The target, an acyl carrier protein from Bacillota: MSMFDRIVEYASRQLEIPAEEITRDTTFESLGVDSLDIVEMTMDFEAELGVELDMEGAKISTFGELADYIDERLS

The starting binder, a nanobody: QLQLVESGGGLVQAGGSMRLSCAASGSSSDYLTGWHRQAPGKQRELVAAIYGGHTYYDDSVKGRFTISRDNTKNTVYLQMNSLKVEDTAVYYCARKIHEYGRPVDYWGQGTQVTVSS

Backbone model:
Amino acid sequence: MSMFDRIVEYASRQLEIPAEEITRDTTFESLGVDSLDIVEMTMDFEAELGVELDMEGAKISTFGELADYIDERLS
Amino acid sequence: QLQLVESGGGLVQAGGSMRLSCAASGSSSDYLTGWHRQAPGKQRELVAAIYGGHTYYDDSVKGRFTISRDNTKNTVYLQMNSLKVEDTAVYYCARKIHEYGRPVDYWGQGTQVTVSS
């Protein structure tokens, strides 16, 4: 399962966003996902993956960008 | 219903310090709580957040602001040191709760922080 697929599953389960509304280019803003939602999501993934995801200074606006950011930290 | 009450704002000189408090009425549990701020003519931005034992800080405040929690008082604090004129804003606390599997955000009414040069 790709990191993008995992993020879509999280958003569907925890944020009640239909998976079919999400593509890699979909912005968080377009779905009403705010900074607090993003912090919750990243902290949940940090716990699940056992890694530190330092989001300070990162400019992440889309679901694809978040997936790529996390993949970069896992490599 | 969960109610959040901010306090501690006011006028302070640049270089000074101030502590904001966000007291919640209702259940005392480990929820995601964030401090946001909105300067005049600007969009509201997340400044700091605390969830479990983890914290987040915006780059503009890292090293100057500290978020903490006192679970016995159901209160989250924002300690603001080395304040700058740019920190002038209305500060809001928010708490995210999942009710029946649905995310719900509760917001306080805000407290003004004014930093004078």

The site centres on a helical stretch of the target where hydrophobic Leu36, Val39 and Met43 lie among acidic Asp37, Glu40, Asp44 and Glu46, with flanking loops and a patch around Leu15. Residues are numbered sequentially along each chain, not by an antibody scheme, and below they are the binder's unless assigned to the target. All structures and binding changes come from computation, not laboratory measurement. Each variant is built on and compared with the reference, the best design so far.

In the starting design, CDR2's Thr55 grazes target Met43 and CDR3's Pro103 rests against target Leu15. How do Thr55→Val and Pro103→Asn affect the favourability of binding?

It is predicted to go down. No reliable bound arrangement emerges, so contacts cannot explain the drop, though losing proline's rigidity may loosen CDR3.

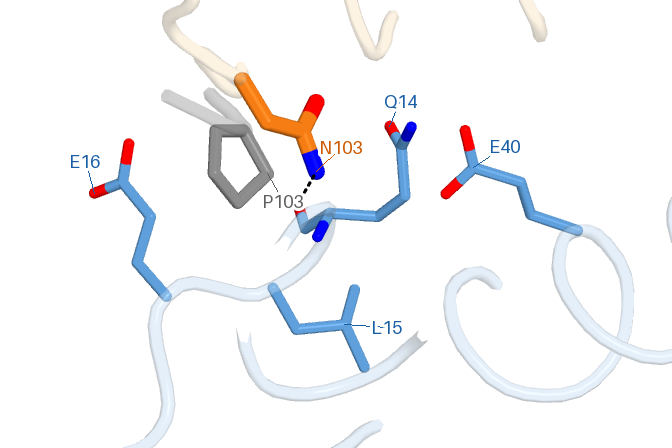
Pro103→Asn near target Gln14, Leu15 and Glu16, with the old side chain gray, the new one orange and target residues blue. Dashes in these pictures mark polar contacts in a single prediction; a bond that most other predictions lack is treated as absent in the text.

His54 in CDR2 touches target Met43, while Lys96 in CDR3 lies against target Leu36 and salt-bridges target Asp37. True or false: His54→Arg with Lys96→Arg would boost affinity?

True, predicted affinity rises, and this becomes the reference. Arg54 adds a salt bridge to target Glu46, and Arg96 pairs with target Asp34, Asp37 and Glu40. Better charge pairing probably helps, though neither edit can be credited alone.

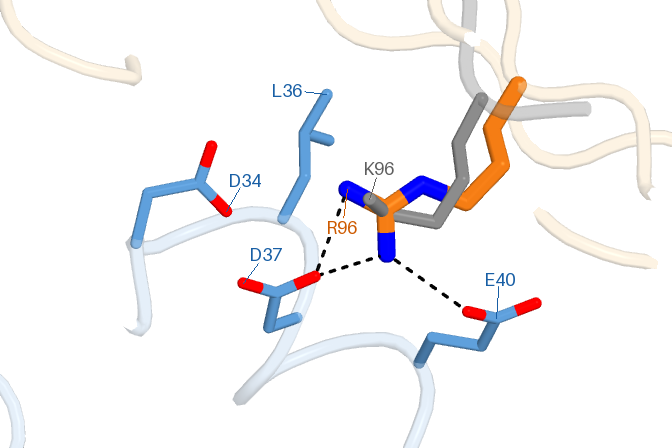
Lys96→Arg beside target Asp34, Leu36, Asp37 and Glu40.

Arg54 now contacts target Met43 and Glu46, and nearby Tyr56 leans on target Val39. Is the variant with Arg54→Lys and Tyr56→Phe a stronger binder?

No, it is modelled as equivalent, and the reference stays. Lys54 preserves the salt bridge, while Phe56 touches target Val39 and Glu56. Keeping a positive charge and a ring appears sufficient.

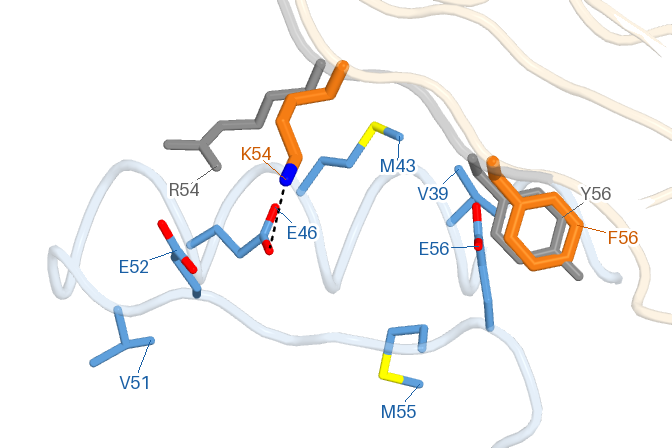
Arg54→Lys and Tyr56→Phe with target Val39, Met43, Glu46 and Glu56.

In CDR3, Arg96 bridges target Asp34, Asp37 and Glu40, Pro103 brushes target Gln14, and Asp105 sits near the like-charged target Asp34. Any binding penalty from Arg96→Tyr, Pro103→Leu and Asp105→His?

Yes, a penalty is predicted. The binder shifts, with Tyr96 hydrogen-bonding to target Asp34 and Asp37, His105 to target Asp37, and Leu103 meeting target Glu40. These hydrogen bonds may be poor substitutes for salt bridges.

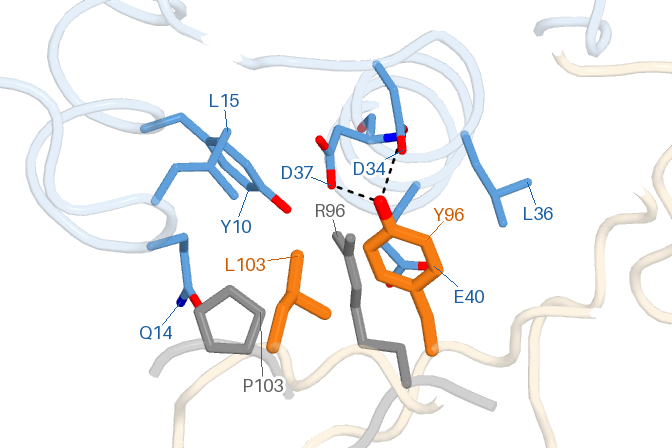
Arg96→Tyr and Pro103→Leu with target Gln14, Asp34, Asp37 and Glu40.

Gly53 in CDR2 has no steady partner, whereas Arg96 engages that same acidic cluster. Would the variant with Gly53→Glu and Arg96→Lys bind less well?

No, it is expected to bind about as well, leaving the reference in place. Glu53 also finds no partner, and Lys96 bridges only target Asp37. Having a positive charge here may matter more than arginine's wider reach.

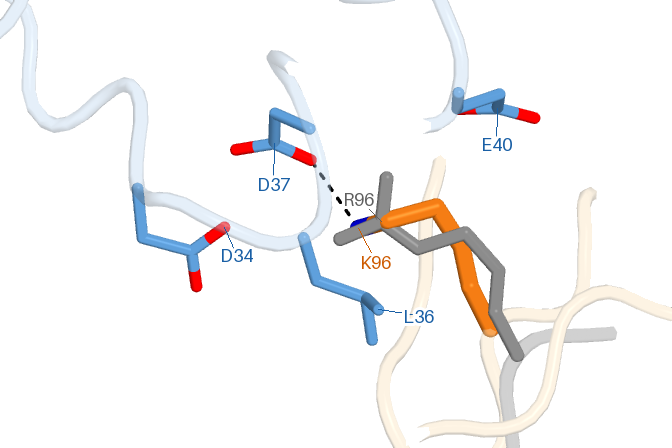
Arg96→Lys beside target Asp34, Asp37 and Glu40.

Arg54 pairs with target Glu46, and in CDR3, His98 hydrogen-bonds to target Glu40 while Arg102 pairs with target Glu16. Do Arg54→Leu, His98→Leu and Arg102→His make the association less stable?

Yes, far less stable in the prediction, with no dependable pose. Removing several partners for the target's acids at once is a plausible cause.

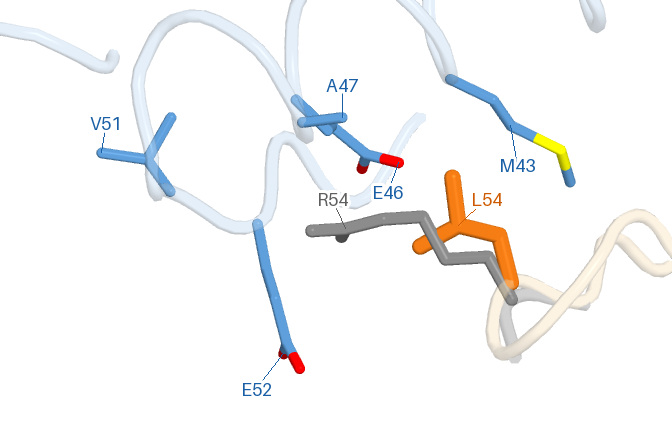
Arg54→Leu, laid onto the reference pose, near target Met43, Glu46 and Glu52.

Tyr51 in CDR2 lies against target Met43, and His98 bonds to target Glu40. What do Tyr51→Arg and His98→Glu do to the favourability of binding?

Computed favourability goes up, and both edits enter the reference. Arg51 still touches target Met43 and adds salt bridges to target Glu40 and Asp44, while Glu98 makes no lasting contact. Arginine's long, positively tipped chain seems suited to a methionine bordered by acids, although its effect is not isolated.

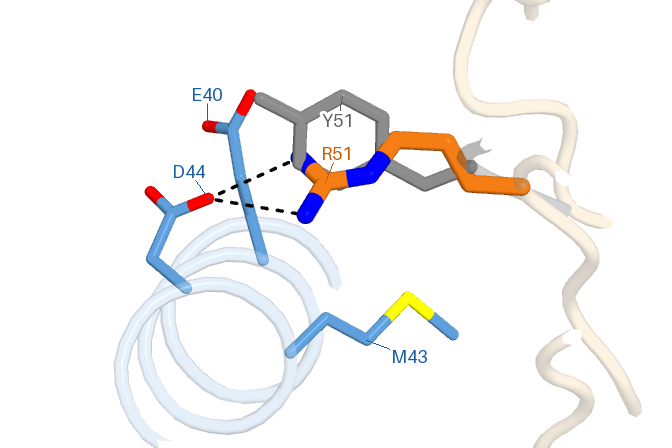
Tyr51→Arg with target Glu40, Met43 and Asp44.

Arg54 now bridges target Glu46 and Glu52, Tyr57 in CDR2 has no steady contact, and Asp105 remains near target Asp34. True or false: Arg54→Asn, Tyr57→Phe and Asp105→Thr would raise affinity?

False; predicted affinity falls. Asn54 retains only target Met43, while Phe57 and Thr105 skim target Glu56 and Leu36, respectively. The lost salt bridges probably outweigh any relief from repulsion.

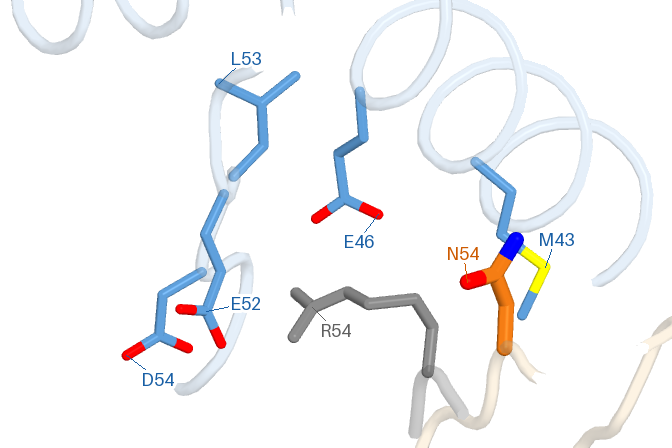
Arg54→Asn near target Met43, Glu46 and Glu52.

Gly34 in CDR1 just reaches target Leu36, and Tyr56 sits against target Val39 and Met55. Do Gly34→Ile and Tyr56→Glu give a stronger binder?

No, a weaker one is predicted. The binder shifts as Ile34 meets target Ser35, Leu36 and Val39, and Glu56 lands near target Glu46. Added bulk, charge repulsion or both could be responsible.

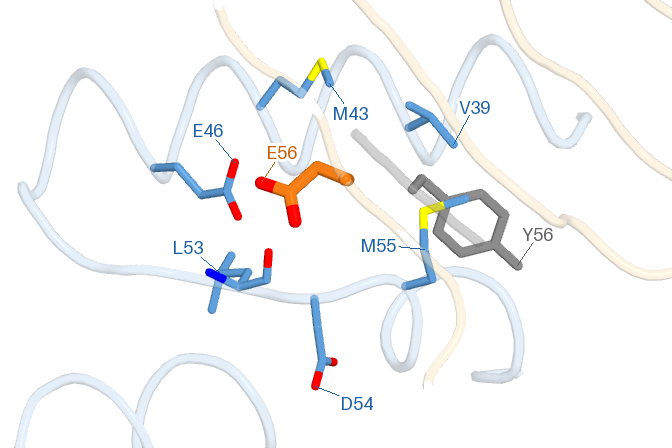
Tyr56→Glu among target Val39, Met43, Glu46 and Met55.

Leu32 in CDR1 touches target Leu36, Glu40 and Met43, Arg96 bridges the acidic cluster, and Glu98 lacks a partner. Any binding penalty from Leu32→Ile, Arg96→Lys and Glu98→His?

None; the prediction is a bonus, and this becomes the reference. Ile32 trades target Met43 for Val39, Lys96 bridges target Asp34 and Asp37, and His98 regains its bond to target Glu40. Arg102 now reaches target Leu15 and the backbone of target Leu31. A better hydrophobic fit and less negative charge may both contribute.

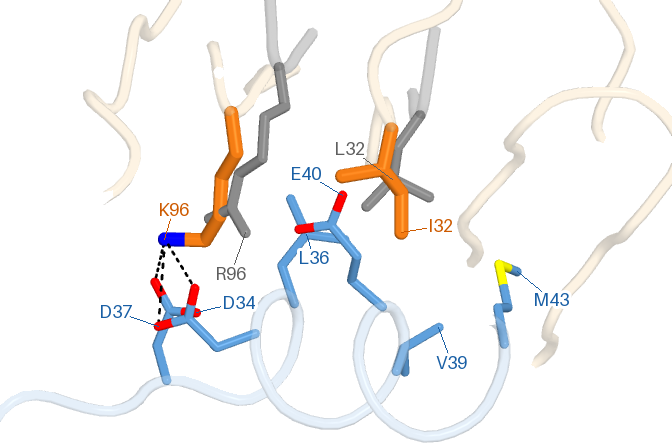
Arg96→Lys and Leu32→Ile with target Asp34, Leu36, Asp37 and Val39.

Ile32 covers target Leu36, Val39 and Glu40, Tyr56 meets target Val39 and Met55, and Lys96 pairs with target Asp34 and Asp37. Would a variant with Ile32→Leu, Tyr56→Ile and Lys96→Leu bind less well?

Yes, far less well, as modelled. Leu32 and Ile56 both reach target Met43, and Leu96 lies against target Leu36, Asp37 and Glu40. Covering acids with a hydrocarbon that cannot offset their charge is likely costly.

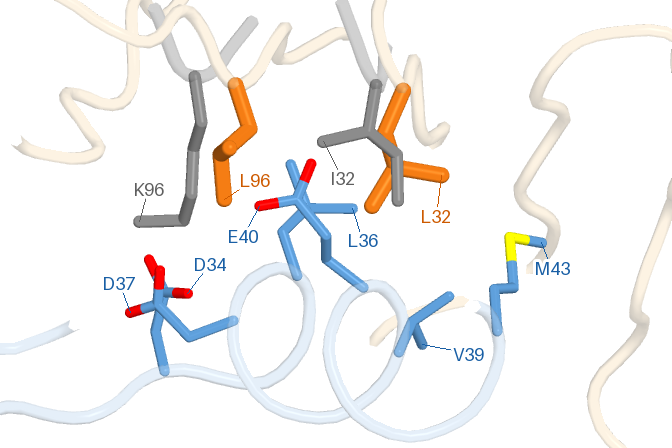
Ile32→Leu and Lys96→Leu with target Leu36, Asp37, Glu40 and Met43.

Ala49 in CDR2 lightly touches target Leu36, Val39 and Met43. Arg102 rests on target Leu15 and hydrogen-bonds to the target backbone at Leu31 and Gly32. Do Ala49→Trp and Arg102→Trp destabilise the association?

Yes, predicted stability drops sharply, and no trustworthy pose remains. Trp49 may crowd the target helix, and Trp102 is unlikely to reproduce arginine's backbone bonds.

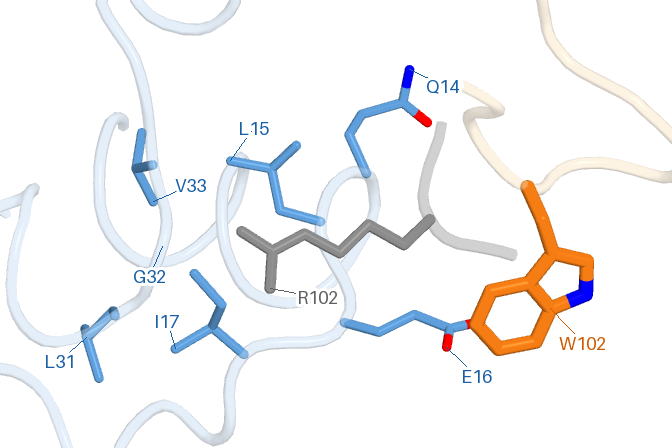
Arg102→Trp, laid onto the reference pose, near target Leu15, Leu31 and Gly32.

Arg51 bridges target Glu40 and Asp44, and Gly101 in CDR3 grazes target Gln14 and Glu16. How does the favourability of binding respond to Arg51→Val and Gly101→Val?

It is computed to fall steeply, and the binder cannot be placed with confidence. Valine cannot form arginine's salt bridges, and replacing glycine might also strain the loop.

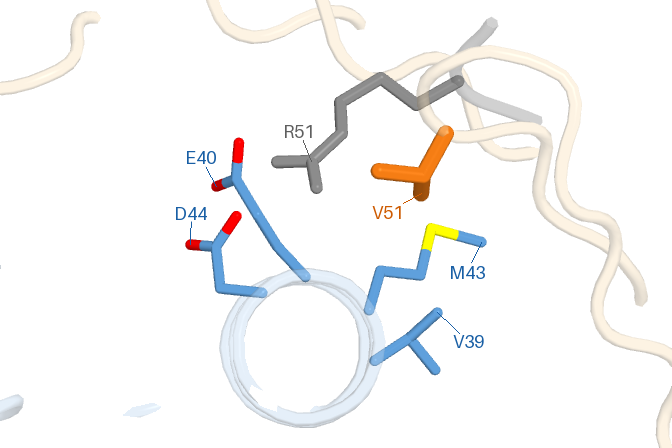
Arg51→Val, laid onto the reference pose, near target Glu40, Met43 and Asp44.

Ile32 contacts target Leu36, Val39 and Glu40, while Asp58 in CDR2 touches nothing consistently. True or false: Ile32→Leu with Asp58→Leu would improve affinity?

False; modelled affinity goes down. Leu32 adds target Met43 and Leu58 stays unengaged, but Lys96 loses target Asp34 and Arg102 loses target Leu15 and Leu31. Isoleucine's shape may seat CDR3 better, though an indirect effect of position 58 remains possible.

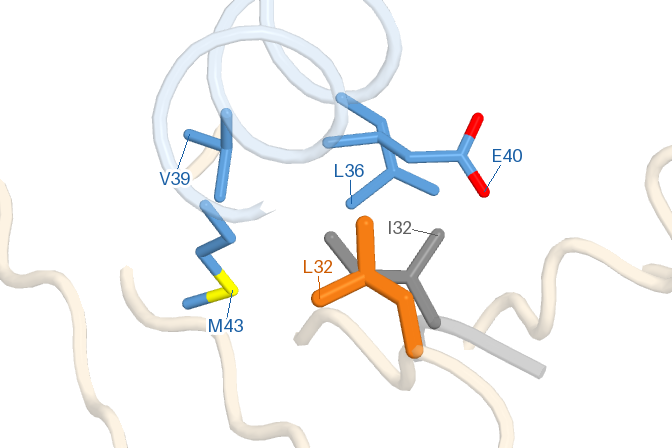
Ile32→Leu among target Leu36, Val39, Glu40 and Met43.

Tyr56 lies against target Val39 and Met55, and Arg102 engages target Leu15, Leu31 and Gly32. Is the variant with Tyr56→Val and Arg102→Phe stronger than the reference?

No, it is predicted to be weaker. Val56 still finds hydrophobic partners in target Val39 and Met43, but Phe102 merely brushes target Glu16. Losing arginine's backbone bonds is a likely contributor.

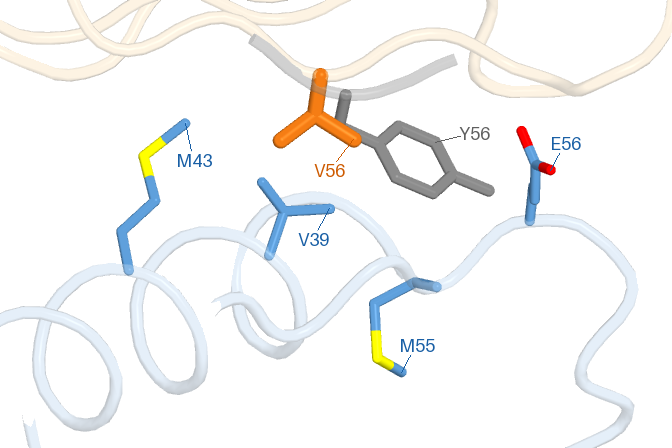
Tyr56→Val near target Val39, Met43 and Met55.

Again Tyr56 touches target Val39 and Met55, with Gly101 skimming target Gln14 and Glu16. Any binding penalty from Tyr56→Ile and Gly101→Ala?

None is predicted, and no bonus either, so the reference stays. Ile56 meets target Met43, Asp54 and Met55, and Ala101 grazes target Glu16. Arg54 gains a bond to the target backbone as Arg102 loses one. Position 56 apparently can do without an aromatic ring.

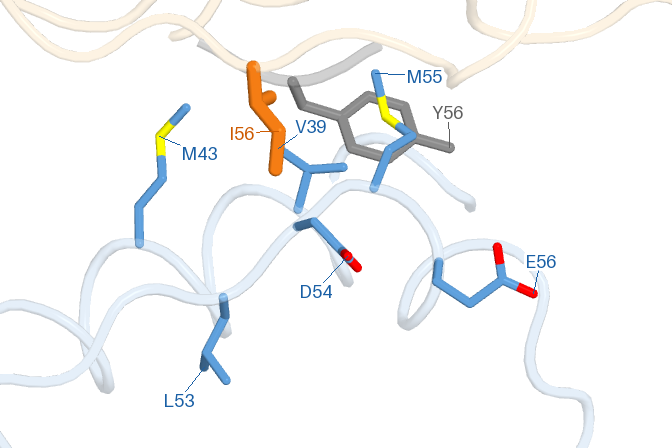
Tyr56→Ile near target Val39, Met43, Asp54 and Met55.

Gly34 sits at the edge of target Leu36, and Arg102 contacts target Leu15, Leu31 and Gly32. Would the variant with Gly34→Tyr and Arg102→Gly bind less well?

Yes, it is expected to bind far less well, and no reliable pose is found. Tyrosine may be too large for the space, while glycine leaves no side chain to reach the target loop.

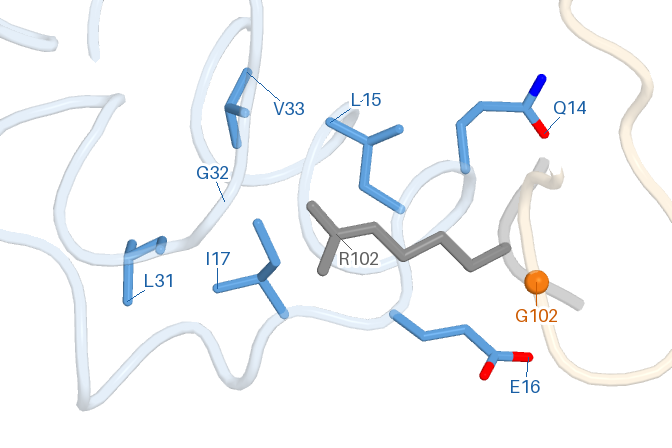
Arg102→Gly, laid onto the reference pose, near target Leu15, Leu31 and Gly32.

The best design overall carries Leu32→Ile, Tyr51→Arg and His54→Arg, with Lys96 and His98 back as they began, and is predicted to bind far better than the start.

Its sequence: QLQLVESGGGLVQAGGSMRLSCAASGSSSDYITGWHRQAPGKQRELVAAIRGGRTYYDDSVKGRFTISRDNTKNTVYLQMNSLKVEDTAVYYCARKIHEYGRPVDYWGQGTQVTVSS

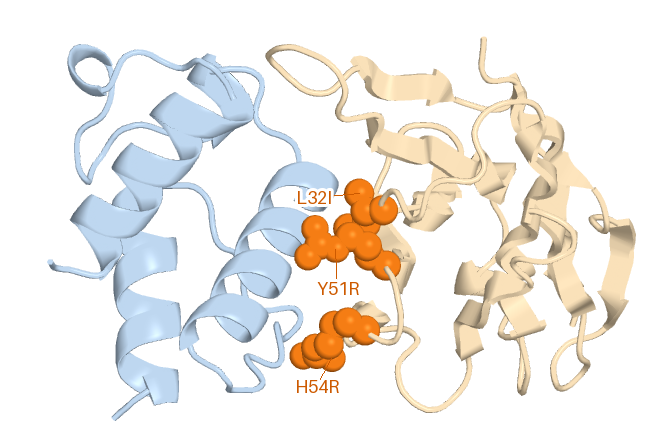
The final complex, with the target pale blue, the binder pale orange and side chains that differ from the start as orange spheres.

The predictions favour positive charges around a hydrophobic centre. Arg51 pairs with target Glu40 and Asp44, and either arginine or lysine serves at position 54, facing target Glu46, and at 96, facing target Asp34 and Asp37. His98 hydrogen-bonds to target Glu40, while Arg102 bonds to the target backbone and joins Pro103 against target Leu15. Ile32, framework Leu46 and a sizeable hydrophobic residue at 56 together cover target Leu36, Val39 and Met55.

Because edits came in groups, individual costs are inferred. Still, the predictions argue against removing the positive charge at 51, 54, 96 or 102, placing an acid at 56, replacing Pro103, or adding bulk at Gly34 or Ala49.